Biochemist: How does an antibody cover exposed hydrophobic side chains when charged ones lie right beside them? That is the problem posed by this largely helical site on a carrier domain-containing protein from Mycobacteriales.

The target: MTADAAVAERVRKLVYAMAPDPQGPAEDSQRLIEDLGFDSLRLMELTVVLERSFGLPRYKPEQLVGVRRVGEVIALVATALAAGEQS

The starting Fv: VH: EVQLVQSGAEVKKPGASVKVSCKASGYWFIILNTHWVRQAPGQGLEWIGGIILLMDETKYRQKFQGRVTMTADTSTSTVYMELSSLRSEDTAVYYCAREAVYETSGGKADVVDVWGQGTLVTVSS VL: DVQVTQSPSSLSASVGDRVTITCRSSQSTEDPNVHIYLSWYLHKPGKAPQLLIYEISNRFSGVPDRFSGSGSGTDFTLTISSLQPEDFATYYCMQIVDSTLTFGQGTKVEIK

The two are predicted to dock like this:
């Protein structure tokens, strides 16, 4: 299991654990709002969970533009971890 | 309605253990953190620790490390705090409290917003 | 280890007075790599603590507008613009740092 695969698996676990409407087989193409039932409050809560779980700095709203699907959440976290020690 | 309801008062002898419960209702219990805070007579508020249910992790103030255990029962939405090797200075009112996420003009903030009613634990010979 | 210090430890005031309580933290709220938040609480004997102000200056729902918060960095202030009889209590600032809580020692406000 690669480090990138372990990150993806943990992100999926957290996203699906927080989903109000979890659905069938998990797919990274699933949309957070339309498919999994997230609303604006739950999306805010998700960002806090991800920041805490991965030791990430606080996300600014502009960093979240275009993040609509599980796979894009995985990419967001992976990018932040690659940046590592940024202020 | 968001509520935290705690178990009733306890009287214990030095060296015993006490287990206090905190039942959550009105919110998605598993995704928010729960903290324990106490106030001894004549003293200020003191954080004991917290449990992070989604990540199955606990954090304890160093002073309590080794004497405190926090657990949860997701089927009943209940958090427990157990304090062992009790001393007279552990006499206090024990509160559970939730940490929730609030929107702010700068984005978001973690806020301890809702508290249980408190549980008096008395440790006496 | 975060240290949070309130001043004063106690005060006496009359109804209608303006009351100011200060809070200093050893950890700046402006560090983007640490999740840091500052709140103010009111605590009366026999009652649970009550949230007044969250994230420095946001008034919690139902809190009268005579309560306000301000500050930045390491220095924060709670102001009660016109003290009322029900405001007799002990006030705490509290800082959250990565879901670890640190309370100030408290400020007891006594009505003359």

Structural biologist: Target L14, M18, M44, V48 and V49 supply the nonpolar surface, while E51, R52 and the loop residue R58 are among the charges. All structures here are predictions, and changes in binding are computed from them, not measured. Binder residues are marked heavy or light and numbered sequentially along each chain.

Biochemist: The first round is heavy M55L. What happens?

Structural biologist: Predicted binding is improved, making this the baseline. In CDR-H2, methionine lies against target R52 and S53, whereas leucine meets R52 and L14. Its branched tip may fit the hydrophobic edge better.

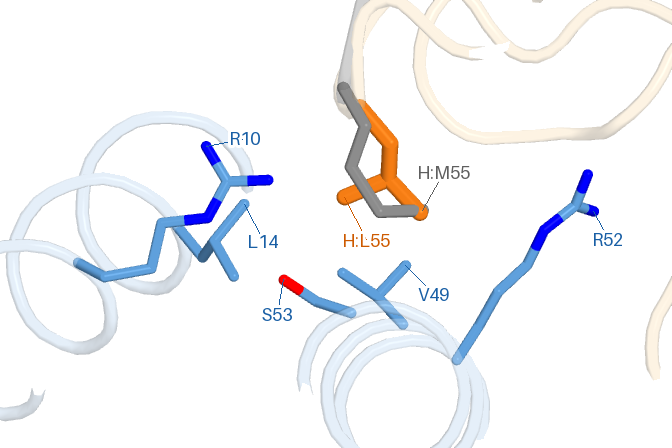
Heavy M55L near target L14, R52 and S53, with the old side chain gray, the new one orange and target residues blue. These views use one predicted model apiece and draw its polar contacts as dashes; the description keeps to bonds found in a majority of the models.

Biochemist: And heavy L55Q?

Structural biologist: It is predicted to be strongly deleterious, so leucine stays. No reliable pose emerges, leaving only the inference that a polar amide poorly replaces leucine against target L14.

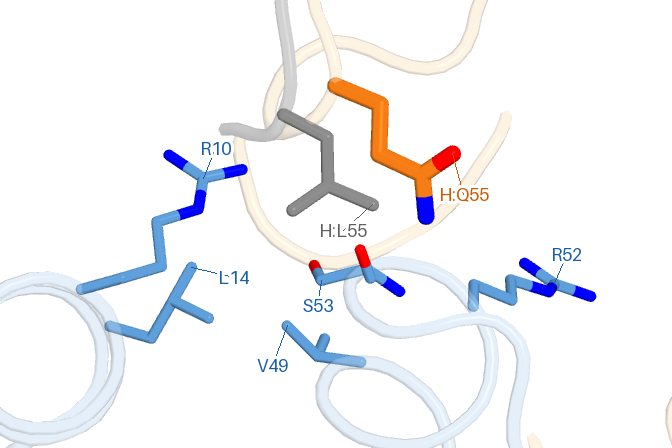
Heavy L55Q beside target L14, V49 and R52.

Biochemist: What about heavy W28T with light H35N?

Structural biologist: Predicted binding is essentially unchanged, and neither is kept. Threonine exchanges tryptophan's packing against target M18 and R42 for a hydrogen bond to R42. Asparagine gives up histidine's bond to target E51 but bonds to the backbone of R58 as well as L56. Gains and losses may cancel.

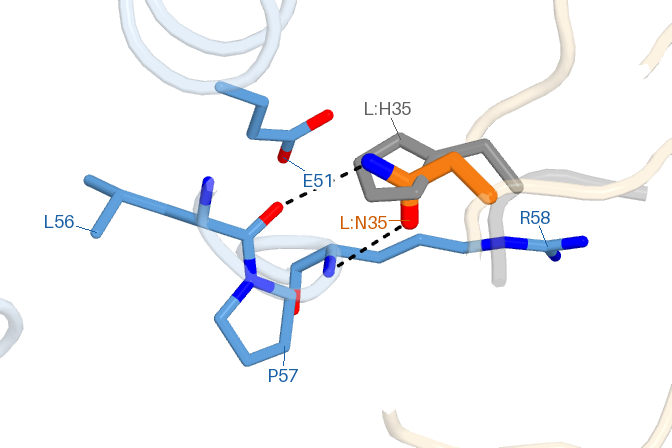
Light H35N with target E51, L56, P57 and R58.

Biochemist: How does heavy L55D fare?

Structural biologist: Predicted binding is greatly reduced, and the baseline stands. As with glutamine, the complex cannot be placed with confidence. Both results suggest that this spot needs a nonpolar side chain, despite the positive target R52 nearby.

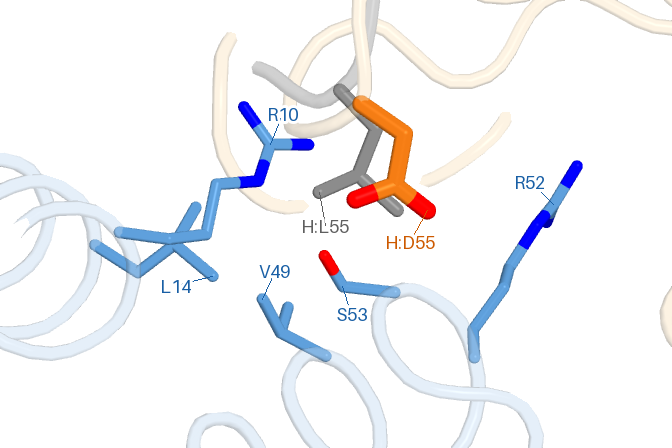
Heavy L55D laid onto the earlier design's pose, near target L14 and R52.

Biochemist: Heavy W28N together with light I36T?

Structural biologist: The pair is predicted to be beneficial and joins the baseline. Asparagine only grazes target R42, giving up tryptophan's packing, and light 36 stays marginal to target R58. Light T29 gains a backbone hydrogen bond with that arginine, but the contacts do not clearly explain the gain or say which edit matters.

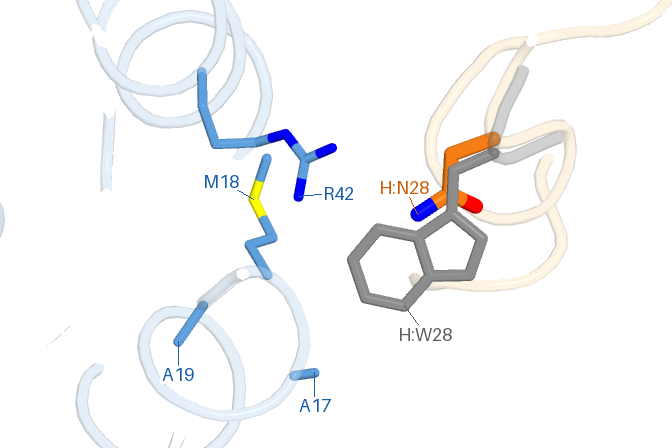
Heavy W28N near target M18 and R42.

Biochemist: What comes of heavy K108E with light S99D?

Structural biologist: Predicted binding is reduced, so both are dropped. Lysine hydrogen-bonds to target T47 and forms a salt bridge with E51; glutamate loses both and puts like charges together. That probably outweighs light 99 trading its hydrogen bond to target R52 for a salt bridge.

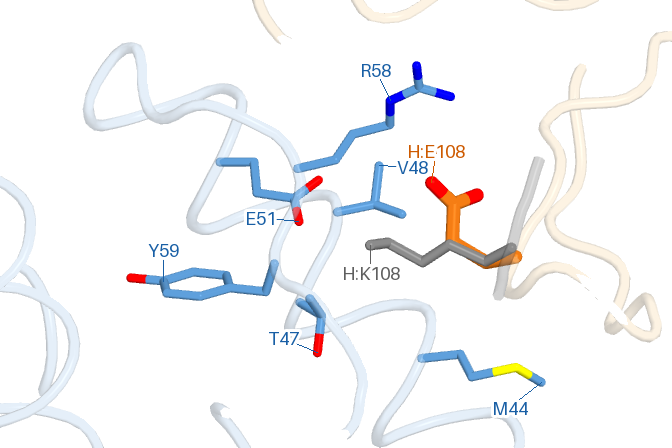
Heavy K108E among target M44, T47, V48 and E51.

Biochemist: Take heavy N33M/I52Q with light P32S/H35N.

Structural biologist: Together they improve predicted binding, and all carry forward. Heavy Q52 hydrogen-bonds to target R52, which isoleucine hardly reached. Light N35 bonds to the backbone of target L56 and R58, while light Y37 and E55 gain a hydrogen bond and a salt bridge, respectively, with R58. Heavy 33 and light 32 remain peripheral. The added polar pairing may help, though no edit can take sole credit.

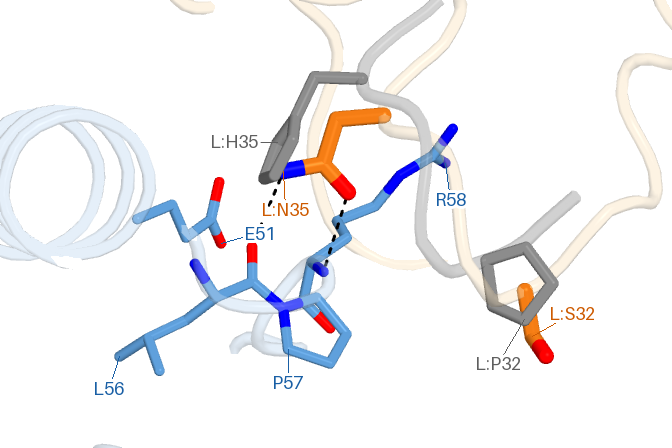
Light P32S/H35N beside target E51, L56, P57 and R58.

Biochemist: What does the reversal, light N35H, do alone?

Structural biologist: It is predicted to be neutral, so asparagine remains. Histidine recovers its bond to target E51, while light Y37 and E55 lose their polar links to target R58. The two arrangements seem comparable, suggesting that the previous gain depends on the other edits.

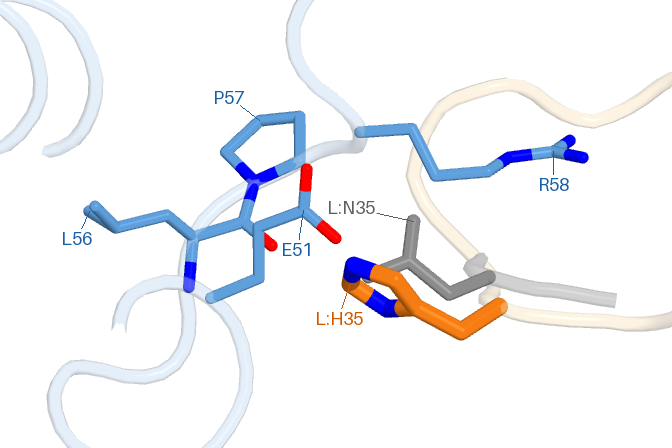
Light N35H with target E51, L56 and R58.

Biochemist: And heavy K108Y/D110L with light S32P?

Structural biologist: Predicted binding is improved, giving a new baseline. In CDR-H3, tyrosine gives up lysine's salt bridge but spreads across target M44, T47, V48 and E51. It hydrogen-bonds to E51 and the Y59 backbone, and through its own backbone to R58. Leucine swaps aspartate's salt bridge with target R52 for contact with V48, and light 32 still just brushes target P57. Broader packing plausibly repays the lost charge pairs.

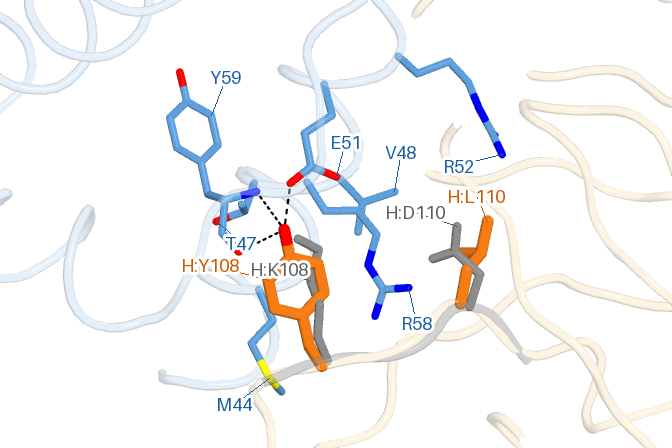
Heavy K108Y/D110L amid target M44, V48, E51, R52 and Y59.

Biochemist: How about heavy L110I?

Structural biologist: Predicted binding is about the same, and leucine is retained. Both isomers rest against target V48, and losing light D98's backbone bond to target R52 appears to cost little.

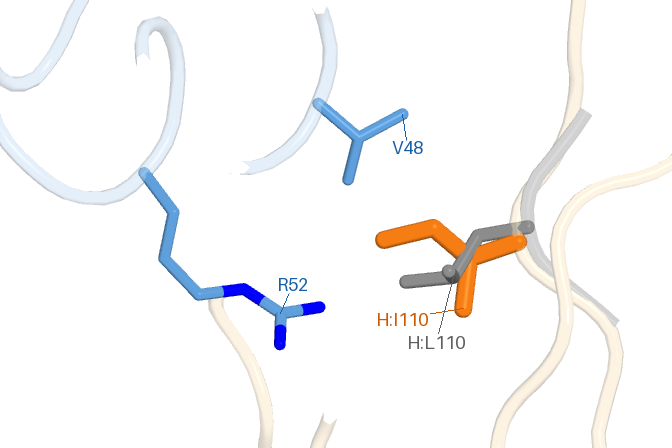
Heavy L110I beside target V48 and R52.

Biochemist: Heavy G106M with light N35Y?

Structural biologist: That combination is predicted to be deleterious and is set aside. Heavy 106 scarcely reaches target P61 either way. Tyrosine contacts target E51 and R58 but lacks asparagine's hydrogen bonds to the loop backbone, the likelier cause.

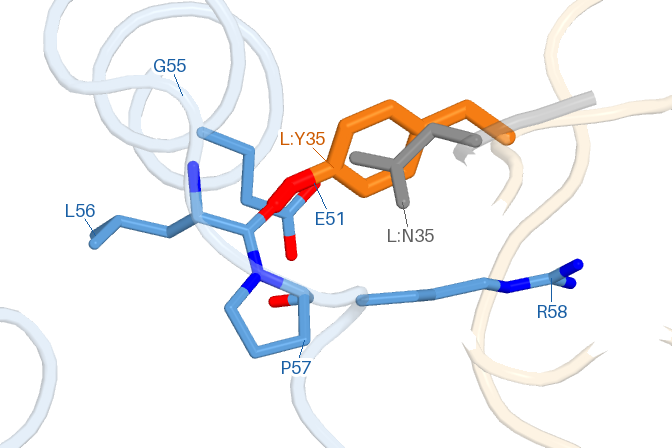
Light N35Y near target E51, L56 and R58.

Biochemist: And light N35F by itself?

Structural biologist: It reduces predicted binding, so the baseline holds. The ring lies against target V48, E51 and R52, abandoning the loop's backbone, and heavy Q52 and L55 lose their contacts with target R52. A large ring here apparently both sacrifices hydrogen bonds and disturbs other contacts.

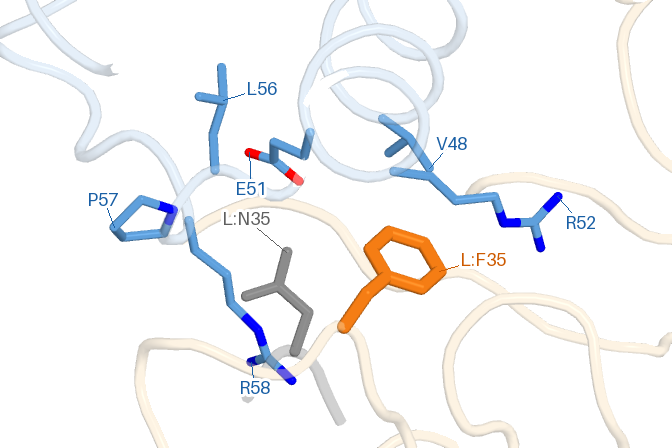
Light N35F with target V48, E51, R52 and R58.

Biochemist: What of heavy L32I/Q52L with light P32S/Y37F?

Structural biologist: Predicted binding is reduced, and none is adopted. Leucine at heavy 52 cannot make glutamine's hydrogen bond to target R52. Light F37 preserves packing with target R58, but heavy Y108 loses its backbone bond to that residue, and light N35 its bond to target L56. The cost may be shared among these losses.

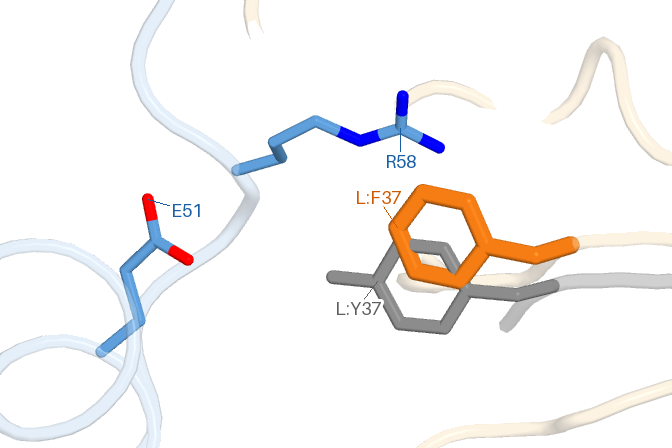
Light Y37F beside target E51 and R58.

Biochemist: How does the round with heavy I31W/Q52R/E103V go?

Structural biologist: It is predicted to be severely deleterious, leaving the baseline in place. Tryptophan keeps isoleucine's partners, target M18, R42 and E45, and valine still meets target M44. The new arginine, however, faces target R52, which loses its salt bridge to heavy E99. Repulsion is a plausible cause, though tryptophan's bulk could contribute.

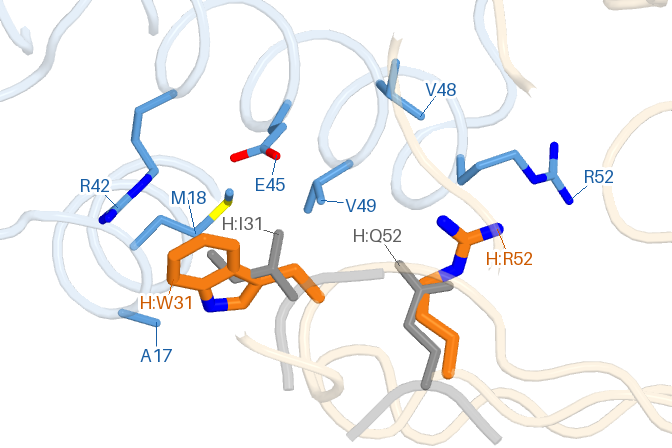
Heavy I31W/Q52R among target M18, R42, E45 and R52.

Biochemist: And heavy L54Y/L110D?

Structural biologist: Predicted binding is sharply reduced, so neither is kept. Tyrosine retains leucine's contacts with target L14, M18 and V49, adding A17 and a bond to the L14 backbone. Aspartate regains the salt bridge to target R52 but leaves V48, while heavy Q52 and light D98 lose their bonds to that arginine. Crowding at heavy 54 or lost nonpolar contact at heavy 110 could be responsible.

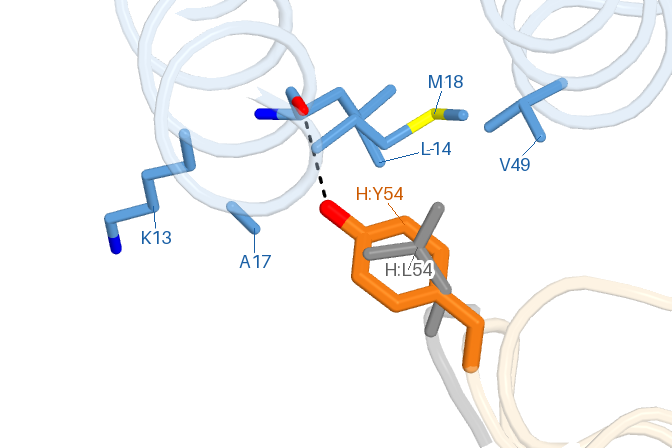
Heavy L54Y near target L14, A17, M18 and V49.

Biochemist: Which variant ranks highest overall?

Structural biologist: The one carrying heavy W28N/N33M/I52Q/M55L/K108Y/D110L and light H35N/I36T. Its predicted binding is greatly improved over the start, and its interface is modelled with confidence.

Its sequence: VH: EVQLVQSGAEVKKPGASVKVSCKASGYNFIILMTHWVRQAPGQGLEWIGGIQLLLDETKYRQKFQGRVTMTADTSTSTVYMELSSLRSEDTAVYYCAREAVYETSGGYALVVDVWGQGTLVTVSS VL: DVQVTQSPSSLSASVGDRVTITCRSSQSTEDPNVNTYLSWYLHKPGKAPQLLIYEISNRFSGVPDRFSGSGSGTDFTLTISSLQPEDFATYYCMQIVDSTLTFGQGTKVEIK

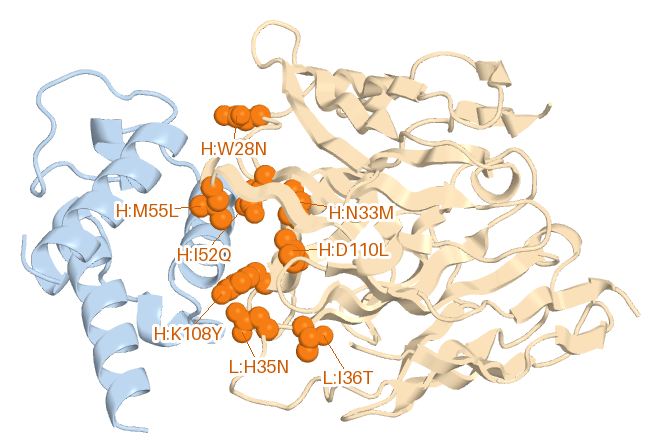
The whole final complex, target pale blue and binder pale orange, with side chains that differ from the start as orange spheres.

Biochemist: So what does this target want from a binder?

Structural biologist: The predictions favor aliphatic side chains over the helices: heavy I31, L54 and L55 around target L14, M18 and V49, with heavy V101 and leucine or isoleucine at heavy 110 against target V48. Heavy Y108 spans helix and loop, though its contribution is never isolated.

They also favor polar partners for the arginines: heavy Q52 and E99 for target R52, and light E55 for target R58, with light Y37 packed alongside. At light 35, asparagine or histidine can bond to the target's loop backbone.

The clearest things to avoid are glutamine or aspartate at heavy 55 and phenylalanine at light 35. Combined edits also argue against tyrosine at light 35 or heavy 54, and against like charges facing target E51 or R52.